A nanobody against a Nitrosomonas DUF3293 domain

The binder covers a helix and a neighboring strand on a DUF3293 domain-containing protein from Nitrosomonas. Every structure and binding effect described here is a computed prediction, and none has been measured.

Target sequence: MPSTLSEELVGKYLAAQYQVWIDTSVVTLQIGCQSAPLAALLQATGNRSAVYVTACNPASEVATSQENQSAMARLYERLACYSNHIYRGTGIDPSGEWPAEESLLALGIDLSIAKKIGDEFGQNAIVWIDSAAIPHLVLLC

Starting nanobody: DVQLQESGGGLVQAGGSLRLSCAASGSTRGAFLQGWWRQAPGKEREFVARIINDGSIALADSVKGRFTISIDSAENTLALQMNRLKPEDTAVYYCFALINRSYWGQGTQVTVSS

Residues are numbered sequentially along each chain, not by an antibody scheme. Initially, the binder's CDR1, CDR2 and framework lie against the target helix bearing Q69, A73, Y76, E77 and A80, while CDR3 follows the target strand through I86, Y87 and R88. All substitutions are in the binder.

1. When it comes to R101L, predicted binding gets much worse. In CDR3, R101 rests against target Y87, whereas the leucine variant cannot be placed reliably. That contact alone does not explain so large a loss.

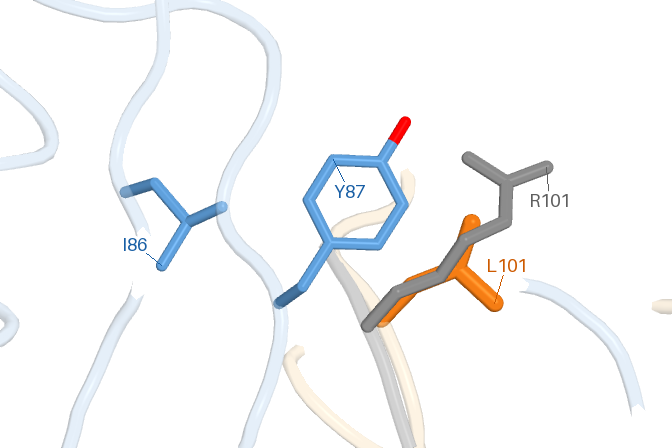
R101L beside target I86 and Y87, with the old side chain gray, the new one orange and target residues blue. Only one of the repeated predictions is pictured each time, with dashes for its possible hydrogen bonds; the text goes by what most predictions agree on, which may be fewer bonds.

2. For L98K with N100I, the computed consequence is that binding worsens sharply. Binder L98 lies against target Y76 and R88, and N100 pairs its backbone with R88. The variant finds no dependable binding position. Lysine may be unwelcome beside the positive R88, but neither substitution is tested alone.

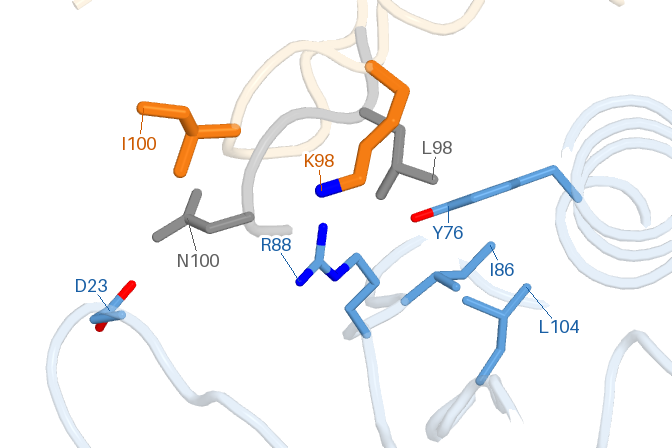
L98K and N100I with target D23, Y76, I86, R88 and L104.

3. Against the running best, L33Y with S102A likely wins on predicted binding, by a wide margin. In CDR1, L33 meets only target Y76; tyrosine also reaches A73 and E77, hydrogen-bonding to the latter. In CDR3, A102 gives up serine's hydrogen bonds to the target backbone at N84 and I86, but keeps the main-chain pairing with I86 and touches Y76. Tyrosine's reach plausibly helps, though the credit cannot be divided. Both substitutions carry forward.

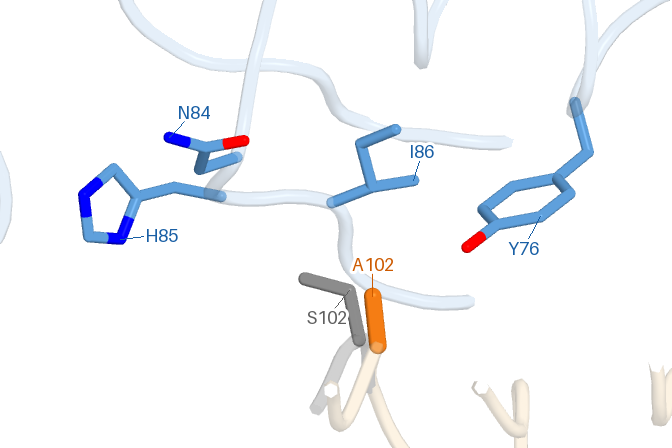
S102A with target Y76, N84, H85 and I86.

4. In the R50V and N53R variant, modelled recognition of the target is far poorer than in the running best. In CDR2, R50 forms a salt bridge with target E77, while N53 only grazes Q69. No trustworthy complex emerges. Valine cannot supply the bridge, a plausible cause, although N53R may contribute.

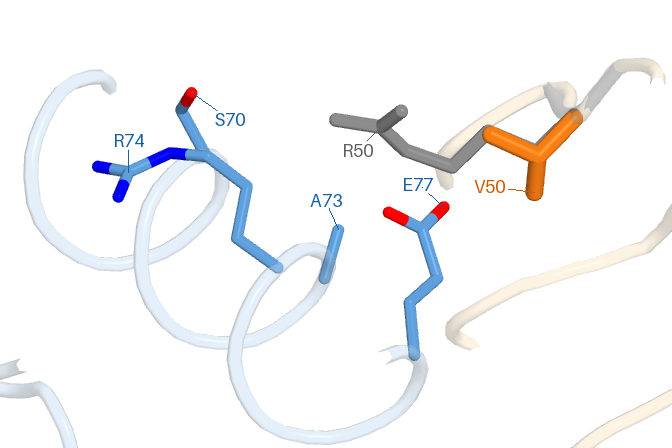
R50V, laid onto the earlier design's pose, with target S70, A73, R74 and E77.

5. Against the target, Y33M, N53D and N100R make for a worse predicted binder. M33 keeps target A73 and Y76 but loses E77, having no hydroxyl to offer it. D53 gains a hydrogen bond to Q69, and R100 touches target W21 while retaining the backbone pairing with R88. Binder R50 also stops packing against A73 and E77. The losses around E77 may outweigh the gains.

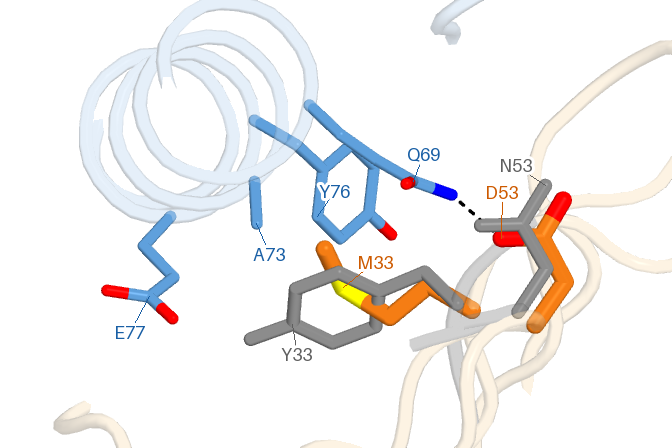
Y33M and N53D with target Q69, A73, Y76 and E77.

6. The I52L, L98F and N100R variant's computed binding underperforms the running best. Binder position 52 trades target Q69 for A73, F98 extends beyond Y76 and R88 to I86, Y87 and L104, and R100 again reaches W21. As in variant 5, R50 loses its packing on the helix. The shared N100R is a suspect but is never isolated.

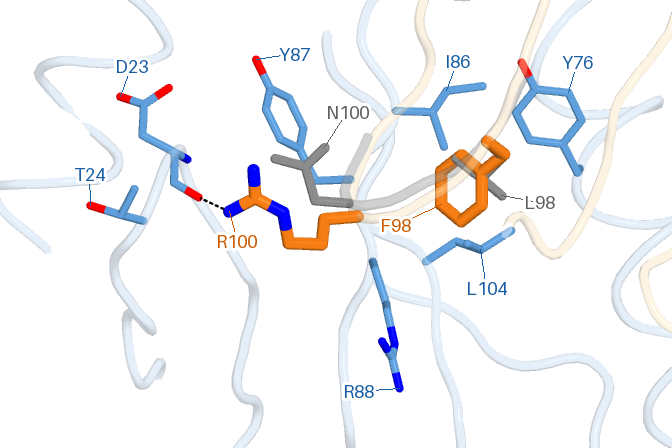
L98F and N100R with target D23, Y76, I86, Y87, R88 and L104.

7. When it comes to R50K with F96M, predicted binding stays about where it was. Lysine preserves the salt bridge to target E77 but lets go of A73, and in CDR3 methionine takes over phenylalanine's contact with Y76. Positive charge at 50 seems to matter more than arginine itself. Neither substitution is kept here.

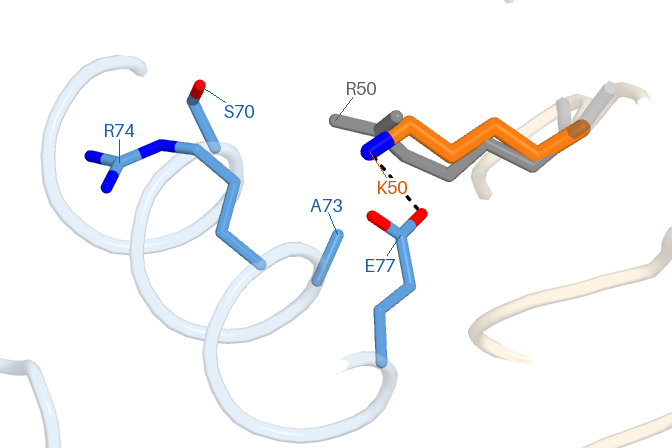
R50K with target S70, A73, R74 and E77.

8. With A102D, the modelled result is that binding holds roughly level. Aspartate retains the main-chain pairing with target I86, adds a hydrogen bond to that backbone, and exchanges contact with Y76 for H85. These changes may cancel out, and alanine stays.

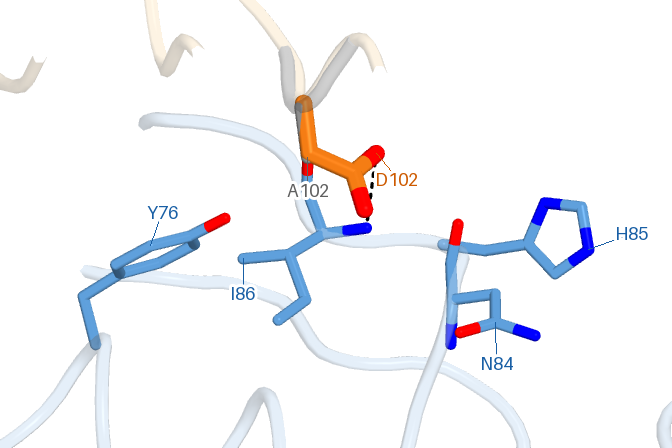
A102D with target Y76, N84, H85 and I86.

9. Against the running best, G30T, Y33I and R50G likely lose heavily on predicted binding. In CDR1, G30 hydrogen-bonds through its backbone to target R88, while Y33 and R50 both engage E77. The variant has no reliable placement. Removing both polar partners of E77 is a reasonable explanation, though threonine may also disturb the loop.

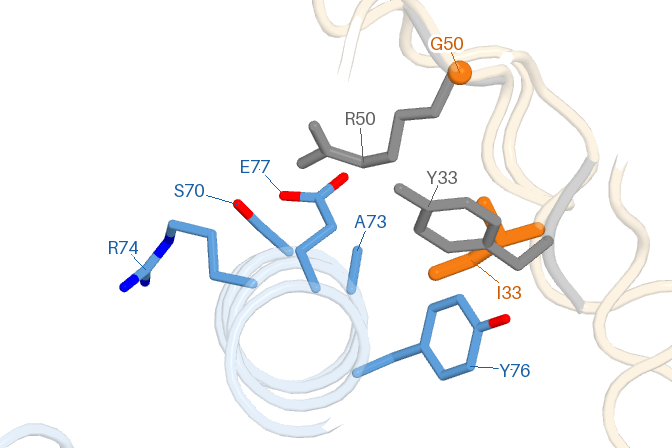
Y33I and R50G, laid onto the earlier design's pose, with target S70, A73, R74, Y76 and E77.

10. In the Y33V, F96W and I99V variant, computed recognition is much poorer than in the running best. W96 still meets target Y76, and V99 keeps the backbone hydrogen bond to R88. V33, however, makes no consistent contact. Valine is probably too short to reach the helix, although the bulkier W96 could share the blame.

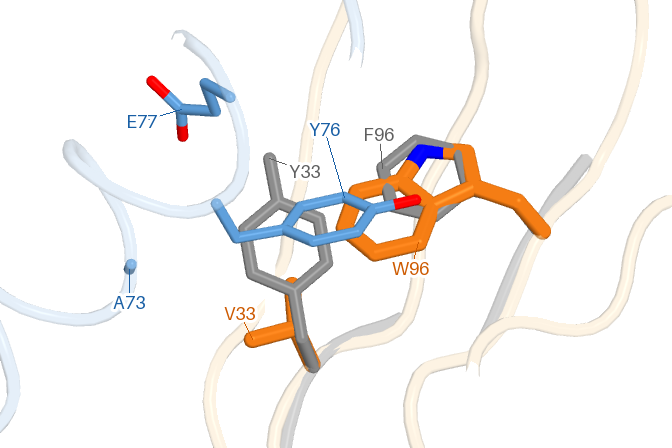
Y33V and F96W with target A73, Y76 and E77.

11. Against the target, F96M, I99Y and N100W make for a better predicted binder. M96 stays against target Y76, while Y99 loses the backbone hydrogen bond to R88 and merely brushes it. W100 keeps its own pairing with R88 and spreads across target W21, I22, D23 and Y87. Covering this largely hydrophobic patch may help, but no substitution is isolated. All three carry forward.

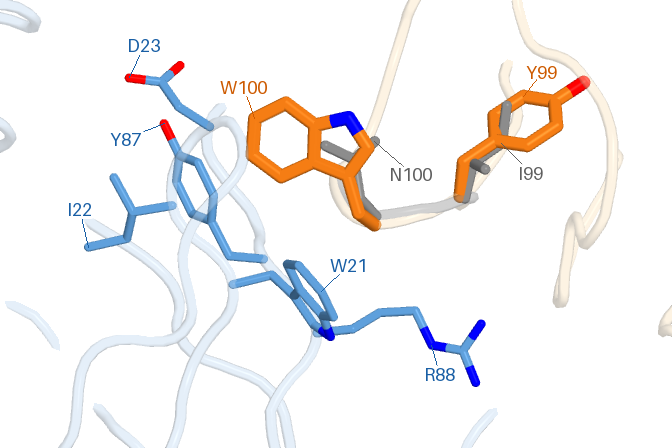
N100W and I99Y with target W21, I22, D23, Y87 and R88.

12. The F32T and Y33R variant's modelled binding falls far below the running best. In CDR1, F32 covers target Q69, M72, A73 and R88; the smaller threonine only skims R88. R33 leaves A73 and E77, lying against M72 and Y76 and forming a salt bridge with target E102, but it sits near the like-charged R88. Lost aromatic packing and repulsion may both contribute.

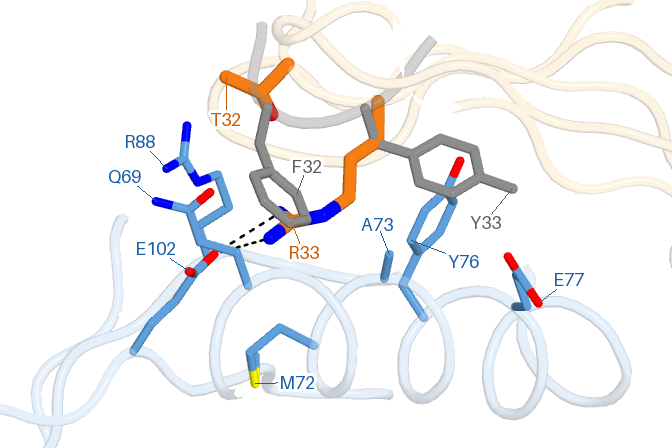
Y33R and F32T with target Q69, M72, A73, Y76, E77, R88 and E102.

13. When it comes to W100L, predicted binding stays essentially where it was. Leucine keeps target W21 and the backbone pairing with R88 but gives up I22, D23 and Y87. Tryptophan's wider footprint therefore seems dispensable, though W100 remains in the running best.

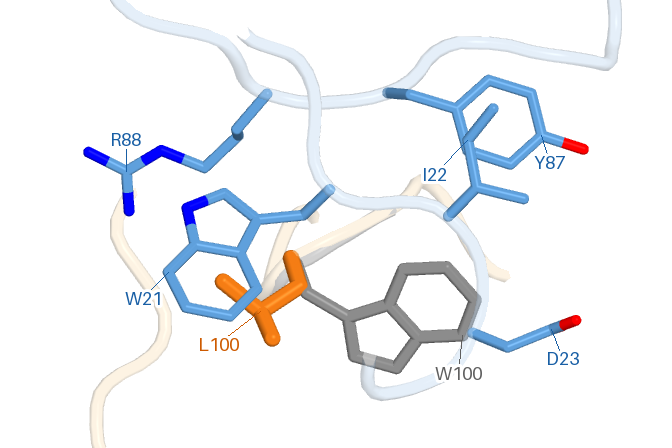
W100L with target W21, I22, D23, Y87 and R88.

14. For L98G, the computed consequence is that binding worsens greatly. Leucine sits against target Y76 and R88, whereas glycine scarcely reaches Y76. Binder F32 shifts from Q69, M72 and A73 onto Y76, and framework E44 picks up target Y82. This rearrangement suggests that leucine fills a space that keeps the interface in register.

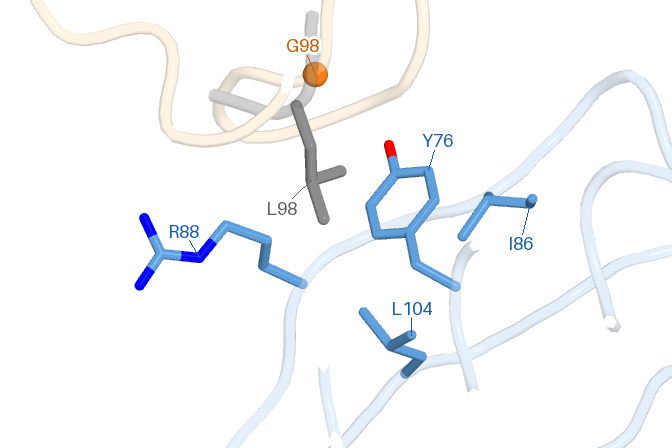
L98G with target Y76, I86, R88 and L104.

15. Against the running best, A102D likely wins on predicted binding. Alanine touches target Y76 and pairs with the I86 backbone. Aspartate keeps both, packs against I86, and adds hydrogen bonds to Y76 and the I86 backbone. The bond to Y76 is absent in variant 8, so the intervening CDR3 substitutions may position the carboxylate more favorably. D102 carries forward.

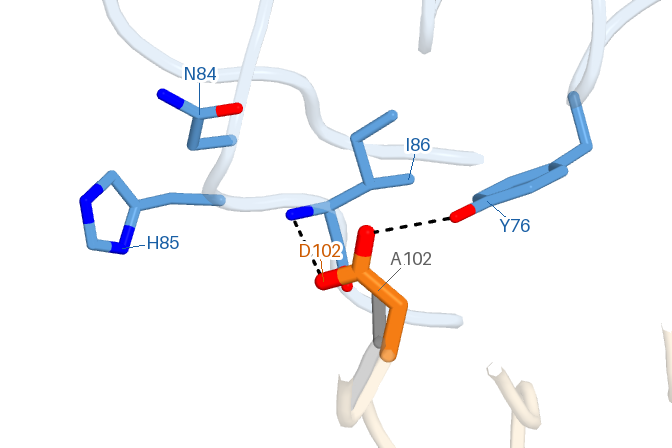
A102D with target Y76, N84, H85 and I86.

16. In the F32Y variant, modelled recognition is about equal to that of the running best. Tyrosine keeps target R88 but replaces packing on Q69, M72 and A73 with hydrogen bonds to the backbone of Q69 and A73. The exchange appears even, and F32 stays.

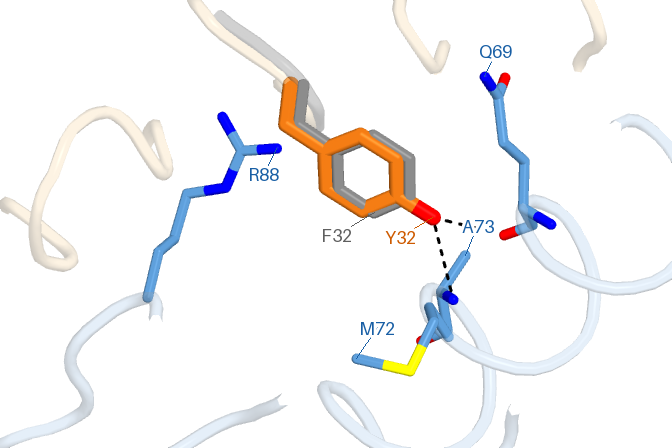
F32Y with target Q69, M72, A73 and R88.

The best design overall is variant 15, which carries L33Y, F96M, I99Y, N100W and S102D relative to the start. It is predicted to bind far better than the starting nanobody, with a confidently modelled interface.

Final sequence: DVQLQESGGGLVQAGGSLRLSCAASGSTRGAFYQGWWRQAPGKEREFVARIINDGSIALADSVKGRFTISIDSAENTLALQMNRLKPEDTAVYYCMALYWRDYWGQGTQVTVSS

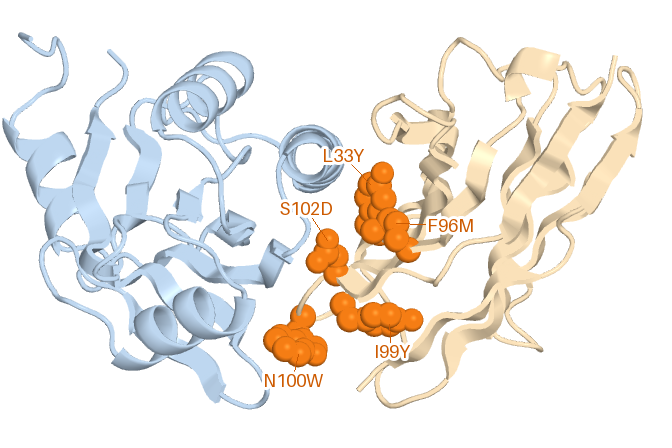
The final complex, with the target pale blue, the binder pale orange and side chains that differ from the start as orange spheres.

Along the target helix, the predictions favor an aromatic ring at binder position 32, tyrosine at 33 to cover A73 and Y76 and hydrogen-bond to E77, and arginine or lysine at 50 to pair with E77. Target Y76 is best served by leucine at binder 98, with methionine or phenylalanine at 96.

Along the strand, the predictions favor keeping the backbone pairing of binder 100 with target R88 and binder 102 with target I86. Tryptophan or leucine suits 100, arginine suits 101 beside target Y87, and aspartate helps at 102 where it can hydrogen-bond to Y76. They argue against glycine at 98 and leucine at 101 and, on the less direct evidence of combined substitutions, against replacing Y33, neutralizing position 50, or adding positive charge near target R88.